# Editing a minibinder against a TIGR04076 family protein

The binder covers a mixed surface on its target, a TIGR04076 family protein from the Terrabacteria group: a largely hydrophobic helical patch, an exposed strand edge, and loops bearing prolines and charged residues. All structures here are computed, and each verdict on binding likewise comes from calculation, not measurement.

Target sequence: MSDRSANDETELYDLRIVVDRIEGRSVCGLAVGDYFEVTESSRLRMPEGKHFCMYALAAVLPLLPAKQRRLPAGDWLEIDTEVACPDPEERLIMRIERRGMSTMRTSDLT

Starting binder: GKYKVRVLLKLPDGTIKTLKDDEVEVEVEPPKERPDYTKVKVTVIFDKDYKPPQVIVVVKKGKVNYVSSADASGFKEKNGKIQVTLIFDVWN

Predicted complex (target, then binder):
């Protein structure tokens, strides 16, 4: 059955998720420029000694697997980078940056 | 309308499938006031045989995206289809 292609590897974008702006009142200790990264398949990385707000994290996480992959050309999701944390008092917007590529075995994708 | 919606299935093989518009229903509550947010209700219907570990739903207003997701705990099965409903608080 398994007539493997020669390409058992998948490339995923490494991502940096950066607080782009806070248009209301900051409530969870984040400042513009704070970030976390996702590399390989779903590995979250933080700068040493820094934190990220759990609620902001939860708001963006579900989109990250899709942004690690190329979406159909011309789809607005392929181009768009901005994701809201839904707290209307804080109005925090994160920007998803594609930073580079990690190569993974396709069987290791999560 | 002012809202765009995209629905993605994360499939068991690790690929991402975009659902067609006719597999998605969107309901926006009519405003009678101007609260801090508008509720947007998205209902997704797909073939149960996709068996996705995750369904991702994105609501776009302007340049800003609001994201939510569901796994099997949120799925309702009827007639060979899975139905999932997610509610978004989108800033005014």
């Amino acid at each position: 059955m398994s007539d493997r292609s020669a390409n058992d590897e998948t490339e995923l974008y490494d991502l940096r998720i950066v607080v782009d702006r806070i248009e209301g009142r900051s409530v969870c200790g984040l400042a513009v420029g704070d970030y976390f990264e996702v590399t390989e398949s779903s590995r979250l990385r933080m700068p040493e000694g820094k934190h990220f707000c759990m609620y902001a994290l939860a708001a963006v996480l579900p989109l990250l697997p899709a942004k690690q992959r190329r979406l159909p050309a011309g789809d607005w999701l392929e181009i768009d980078t901005e994701v809201a944390c839904p707290d209307p008092e804080e109005r925090l917007i994160m920007r998803i940056e594609r930073r580079g590529m990690s190569t993974m075995r396709t069987s290791d994708l999560t | 309308g002012k809202y765009k919606v995209r629905v993605l299935l994360k499939l068991p093989d690790g690929t991402i499938k975009t659902l067609k518009d006719d597999e998605v229903e969107v309901e926006v509550e009519p405003p009678k006031e101007r609260p801090d947010y508008t509720k947007v209700k998205v209902t997704v219907i797909f073939d149960k045989d996709y068996k996705p570990p995750q369904v991702i739903v994105v609501v776009k207003k302007g340049k800003v995206n609001y994201v939510s997701s569901a796994d099997a705990s949120g799925f309702k099965e009827k007639n060979g289809k899975i139905q999932v409903t997610l509610i978004f608080d989108v800033w005014n």

At the outset, binder Lys4, Arg6, Leu8, Val58 and Lys60 gather around target Trp76 and Leu77. Binder Asn65 pairs with the target strand at Glu82 and Ala84, while binder Trp91 lies against target Pro88 and its neighbours. Each design is made from, and compared with, the incumbent, meaning the best design so far.

## Design 1: D36M and V58N

With D36M and V58N, the binder is predicted to bind much more weakly. Val58 lies against target Trp76 and Leu77, whereas Asn58 keeps only Trp76. Met36 gives up the aspartate's contact with target Pro88, and binder Asn92 loses its backbone hydrogen bond to target Arg91. An amide probably suits the hydrophobic patch poorly, though either edit could be responsible.

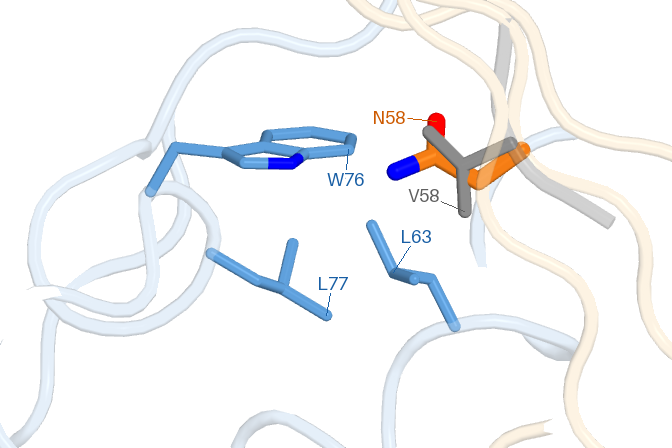
V58N, with the old side chain in gray, the new one in orange, and target Leu63, Trp76 and Leu77 in blue. Dashes in these pictures mark polar contacts in a single prediction; only those that persist from model to model count as bonds in the text.

## Design 2: I16L and K63E

I16L with K63E is disfavored by the calculation. Position 16 moves its contact from target Arg69 to Ala66, and the backbone hydrogen bond from binder Gly14 to Arg69 disappears. Lys63 only grazes target Asp80 and Glu82, but Glu63 brings a negative charge close to Asp80, so repulsion may contribute.

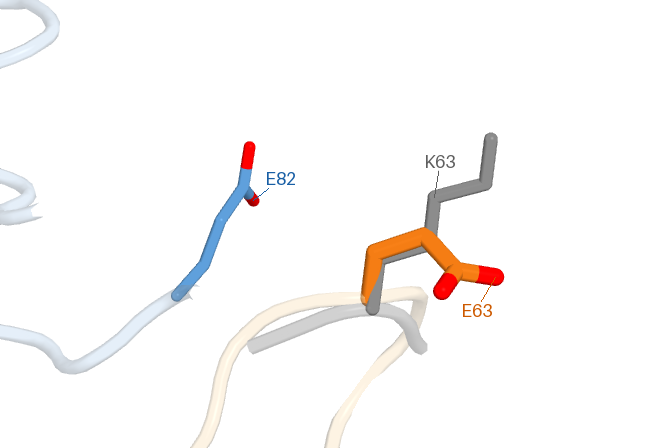
K63E beside target Glu82.

## Design 3: N65G and Y66K

After N65G and Y66K, the modelled interface deteriorates sharply. In the incumbent, Asn65 hydrogen-bonds to target Asp80 and pairs with the backbone of Glu82 and Ala84, while binder Tyr66 covers Ala84. The variant cannot be placed reliably, so its contacts are unknown. A flexible glycine may loosen the pairing strand, and losing the aromatic ring may also matter.

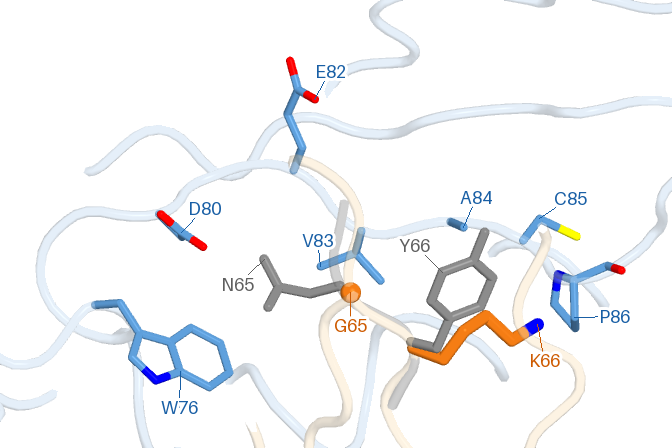
N65G and Y66K laid onto the incumbent's pose, near target Asp80, Glu82 and Ala84.

## Design 4: L8R and S68D

The design carrying L8R and S68D is predicted to bind more weakly. Arg8 trades leucine's packing against target Leu77 for a salt bridge with Asp75, and Asp68 loses serine's faint contact with target Pro62. Binder Val58 also comes off Leu77. The new charge pair seems insufficient to repay the lost hydrophobic contact.

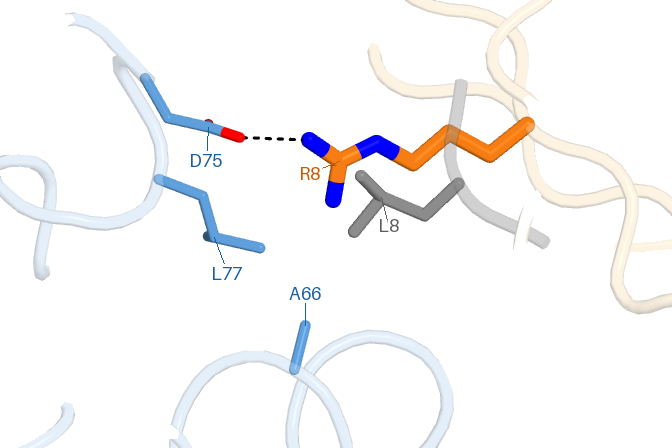
L8R among target Ala66, Asp75 and Leu77.

## Design 5: R6L and V58F

R6L and V58F together are strongly disfavored. Leu6 still meets target Trp76 and Leu77 but cannot keep arginine's salt bridge to Asp75. Phe58 leaves Trp76 and reaches target Leu63, from which binder Val67 withdraws. The larger ring may crowd a space that valine fits, although its effect is not isolated.

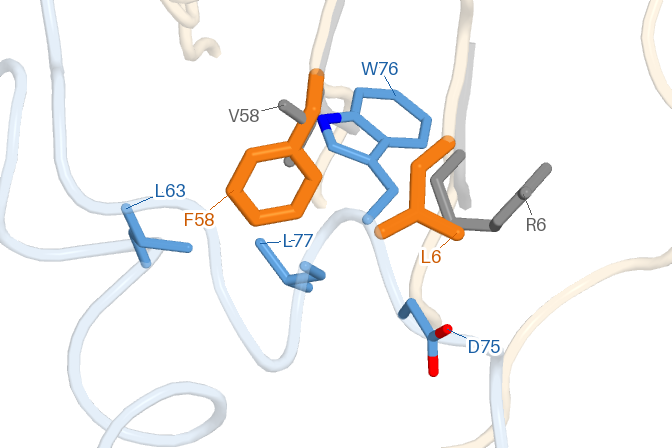
V58F and R6L with target Leu63, Asp75, Trp76 and Leu77.

## Design 6: G14E and Q54S

G14E and Q54S weaken predicted binding. Glu14 keeps the backbone hydrogen bond to target Arg69, adds a salt bridge to it and touches target Leu109. Ser54 loses only a marginal contact with target Pro62. These contacts look like a net gain and do not explain the result.

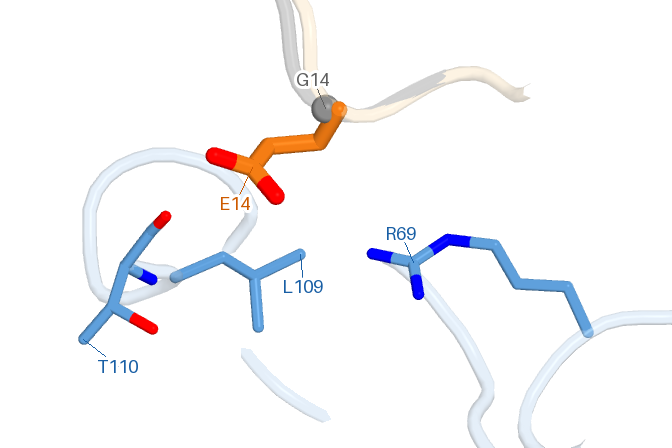
G14E near target Arg69, Leu109 and Thr110.

## Design 7: K63F and N65T

With K63F and N65T, the modelled interface deteriorates greatly. Phe63, like the lysine, hardly reaches the target. Thr65 retains backbone pairing with target Ala84 but loses it with Glu82, despite keeping another hydrogen bond there. The bond to target Asp80 also goes. Poorer strand pairing is a plausible cause.

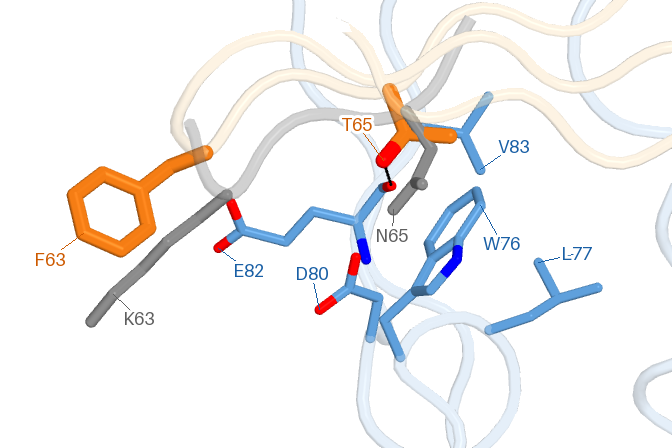
N65T and K63F with target Trp76, Asp80 and Glu82.

## Design 8: K4E and R6F

K4E and R6F leave predicted binding about the same, and the incumbent stays. Glu4 drops lysine's contact with target Trp76. Phe6 rests on that tryptophan but gives up target Leu77 and the salt bridge to Asp75. That bridge therefore looks dispensable, which casts more suspicion on V58F in design 5.

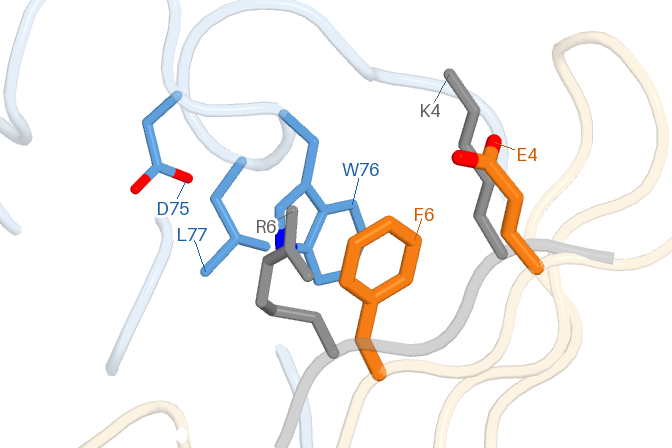
R6F and K4E beside target Asp75, Trp76 and Leu77.

## Design 9: K63Q and N92L

The pair K63Q and N92L is disfavored by the calculation. Gln63 skims target Asp80 and Glu82 much as lysine does. At the binder's C-terminus, Leu92 loses asparagine's backbone hydrogen bond to target Arg91. A side chain can affect where its backbone settles, which may be the cost here.

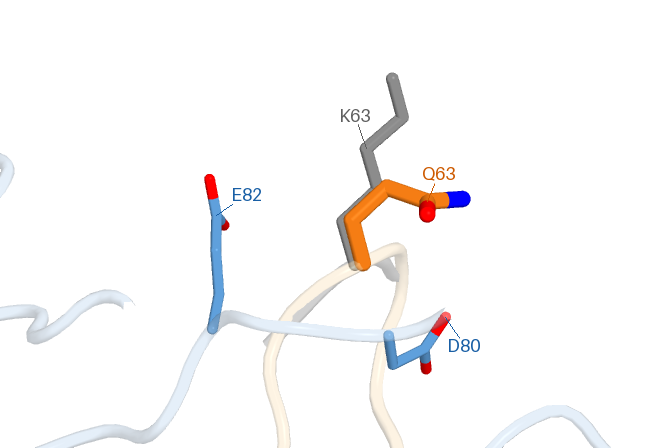
K63Q near target Asp80 and Glu82.

## Design 10: K4L and V67Y

With K4L and V67Y, binding is predicted to be far weaker. The incumbent's Lys4 touches target Trp76, and its Val67 nestles among target Pro62, Leu63 and Val83. No dependable pose emerges for the variant. Tyrosine may be too large for that recess, but there are no new contacts to confirm this.

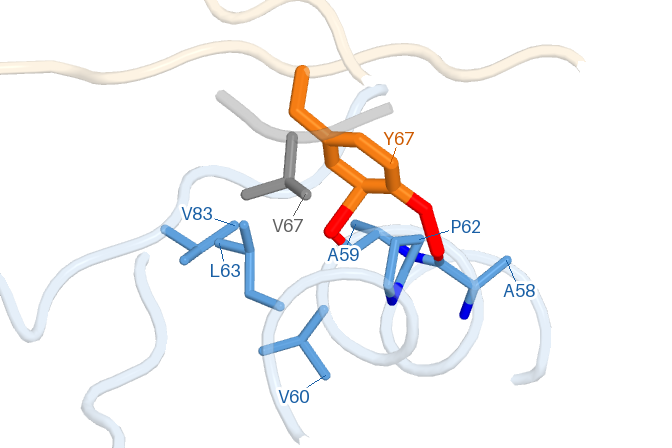
V67Y with target Ala59, Pro62, Leu63 and Val83.

## Design 11: V5R and W91Y

V5R and W91Y give a design predicted to bind more tightly, and both edits pass into the new incumbent. Position 5 only brushes target Trp76 before and after. Tyr91 preserves tryptophan's packing against target Ala84, Pro88, Arg91 and Ile93, and adds hydrogen bonds to the backbone of Cys85 and Leu92. Elsewhere, binder Ile16 gains contact with target Pro65 and Ala66.

A ring tipped with a hydroxyl can both cover nonpolar surface and satisfy polar backbone groups. This makes W91Y the likelier contributor, though it is not tested alone.

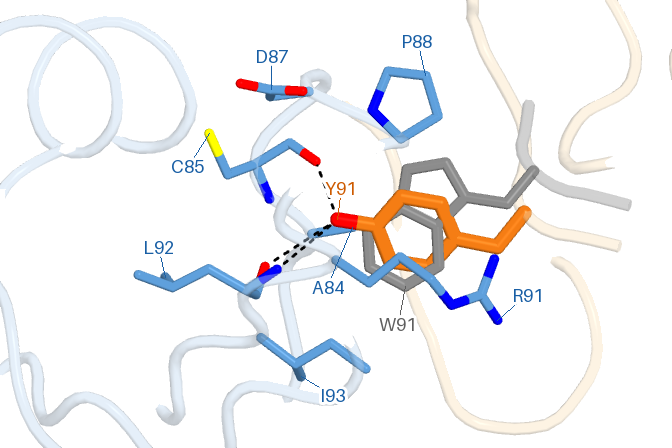
W91Y among target Ala84, Cys85, Pro88, Arg91, Leu92 and Ile93.

## Design 12: K60H and Y91A

Under K60H and Y91A, the modelled interface deteriorates. His60 stays on target Trp76 but replaces the salt bridge to Asp80 with a hydrogen bond. Ala91 loses tyrosine's packing and hydrogen bonds, leaving just a glancing contact with target Arg91. A methyl group presumably cannot fill this site, and the lost charge may add to the cost.

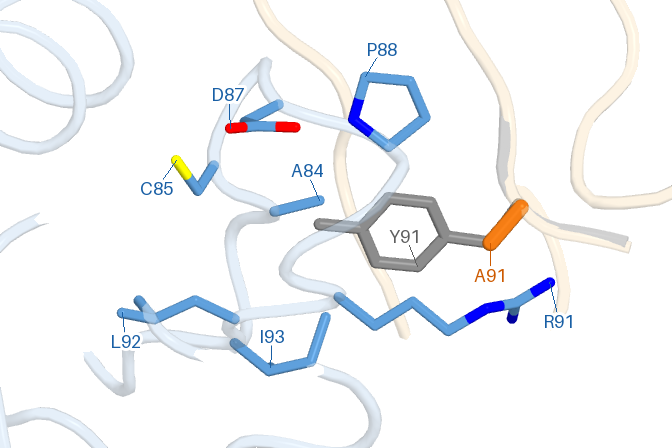
Y91A with target Ala84, Cys85, Pro88, Arg91, Leu92 and Ile93.

## Design 13: K60L and V67L

K60L plus V67L is heavily disfavored. Leu60 holds neither target Trp76 nor Asp80, while Leu67 meets target Pro62 and Leu63 as valine does. The binder shifts, and its Lys4 and Arg6 also leave Trp76. Losing the Asp80 salt bridge, adding bulk at position 67, or both could drive the movement.

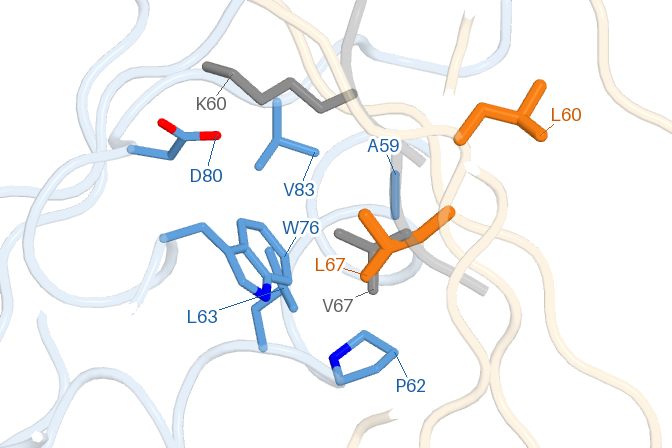
V67L and K60L with target Pro62, Leu63, Trp76 and Asp80.

## Design 14: K10R and K63Q

K10R and K63Q make little difference to predicted binding and are not kept. Arg10 loses lysine's hydrogen bond to the backbone of target Thr110, apparently at little cost. Gln63 again stays at the fringe of target Asp80 and Glu82. Its tolerance here suggests that N92L is the more costly edit in design 9.

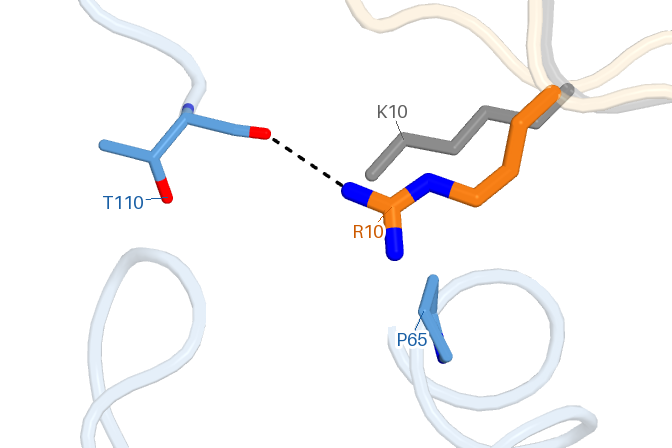
K10R near target Pro65 and Thr110.

## Design 15: R6A and K60R

With R6A and K60R, the modelled interface holds about level, so the incumbent remains. Ala6 touches target Trp76 but relinquishes Asp75 and Leu77, again suggesting that the Asp75 salt bridge is optional. Arg60 reproduces lysine's packing on Trp76 and its salt bridge to target Asp80, as fits another long, positively charged side chain.

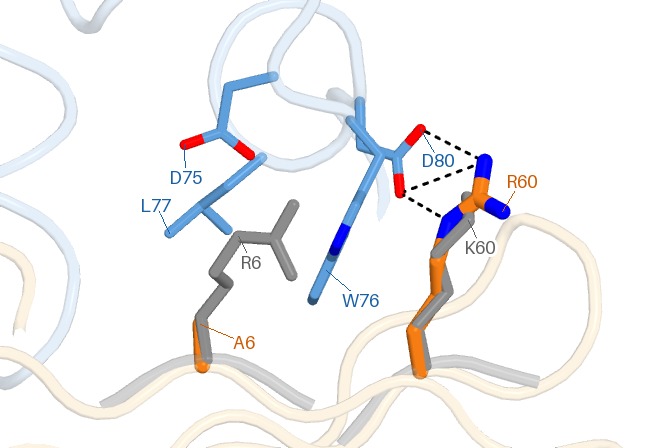
R6A and K60R beside target Asp75, Trp76, Leu77 and Asp80.

## Design 16: N65L and D89Y

N65L with D89Y is favored by the calculation, and this design becomes the incumbent. Leu65 gives up asparagine's hydrogen bond to target Asp80 and instead packs against Trp76 and Asp80. Backbone pairing with target Glu82 and Ala84 survives intact, unlike with threonine. Tyr89, like the aspartate before it, only skirts target Pro86.

The gain plausibly comes from covering more of Trp76 while preserving the paired strand. Removing a negative charge at position 89 may also help, and the edits cannot be separated.

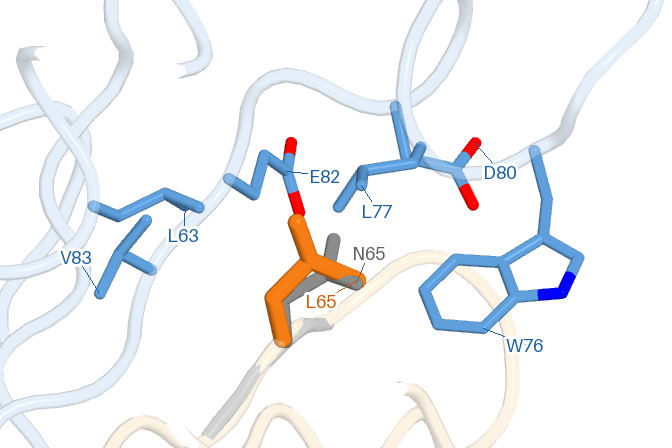
N65L among target Trp76, Asp80, Glu82 and Val83.

## Design 17: I16Y and K60H

The I16Y and K60H variant is predicted to bind much more weakly. The incumbent's Ile16 fits against target Pro65, Ala66 and Arg69, and its Lys60 spans target Trp76 and Asp80. The variant's placement is too uncertain to read contacts from. His60 still permits a defined pose in design 12, so tyrosine's bulk may be compounding the loss of charge.

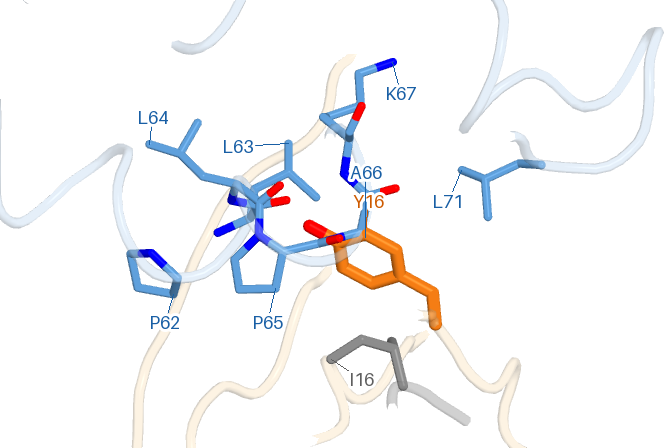
I16Y laid onto the incumbent's pose, near target Pro65, Ala66 and Leu71.

## Design 18: Q54D and Y91D

Q54D and Y91D make the modelled interface deteriorate severely. Neither aspartate keeps a stable contact. Position 54 has only a light touch on target Pro62 to lose, but position 91 forfeits all its packing around target Pro88 and its hydrogen bonds to Cys85 and Leu92. Binder Asn92 also releases target Arg91. A short carboxylate is costly to remove from water and probably a poor substitute for the ring.

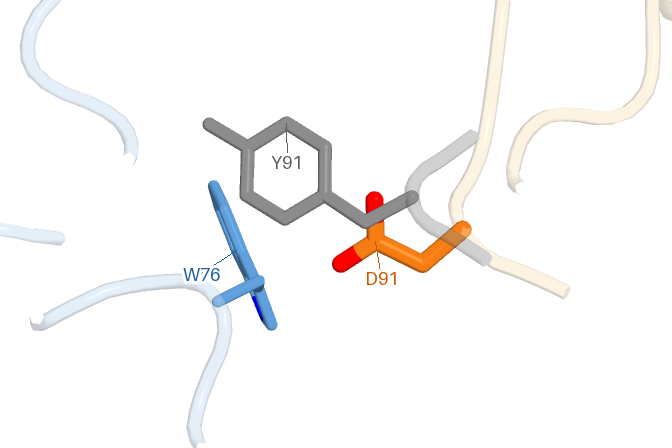
Y91D, with the old binder laid onto the new pose and target Trp76 drawn.

## Design 19: K60E and L65H

Together, K60E and L65H are strongly disfavored. They replace side chains that both lie on target Trp76 and engage Asp80, and no trustworthy pose results. In the incumbent's arrangement, Glu60 would face the like charge of Asp80, and His65 would put a polar ring where leucine packs. Either could contribute.

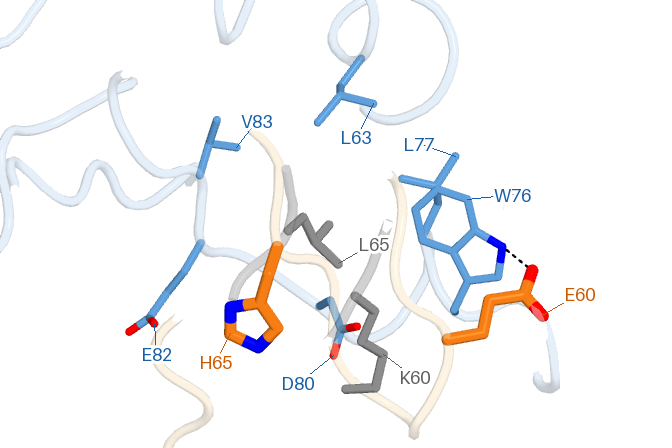
L65H and K60E with target Trp76, Leu77, Asp80 and Glu82.

## The design with V5R, N65L, D89Y and W91Y

Design 16 is the best overall, carrying V5R, N65L, D89Y and W91Y. It is predicted to bind much more tightly than the starting binder, and its interface is modelled with confidence.

Final binder: GKYKRRVLLKLPDGTIKTLKDDEVEVEVEPPKERPDYTKVKVTVIFDKDYKPPQVIVVVKKGKVLYVSSADASGFKEKNGKIQVTLIFYVYN

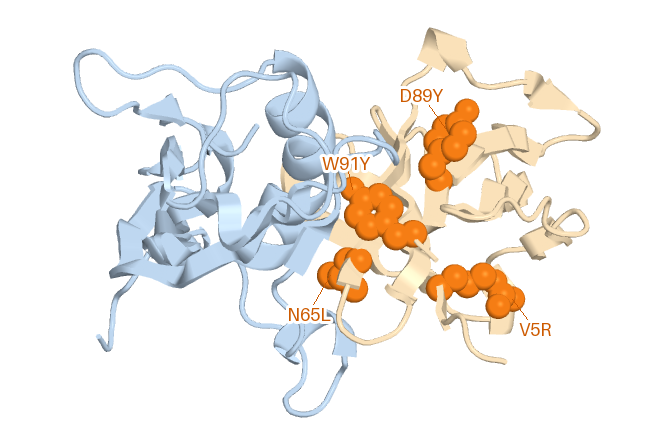
The whole final complex, with the target in pale blue, the binder in pale orange and side chains that differ from the start as orange spheres.

## What this target wants from a binder

Because the edits come in pairs, preferences at single positions are inferences. The predictions favor a binder strand paired with target Glu82 and Ala84, with leucine at position 65 reaching target Trp76. At binder position 91 they favor tyrosine, which packs around target Pro88 and hydrogen-bonds to the backbone of Cys85 and Leu92.

On the helical patch, they favor compact valines: binder position 58 against target Trp76 and Leu77, and position 67 against target Pro62 and Leu63. Binder position 60 does best with lysine or arginine, lying along Trp76 and pairing with target Asp80. Binder Leu8, Ile16 and Asn92 appear worth keeping, while positions 4, 6 and 10 tolerate some change.

The calculations argue against large rings at binder positions 16, 58 and 67, asparagine at 58, loss of positive charge at 60, glycine, threonine or histidine at 65, and small or acidic residues at 91. They also disfavor designs that place acids near target Asp80, and designs with extra salt bridges to target Asp75 or Arg69 bring no predicted gain.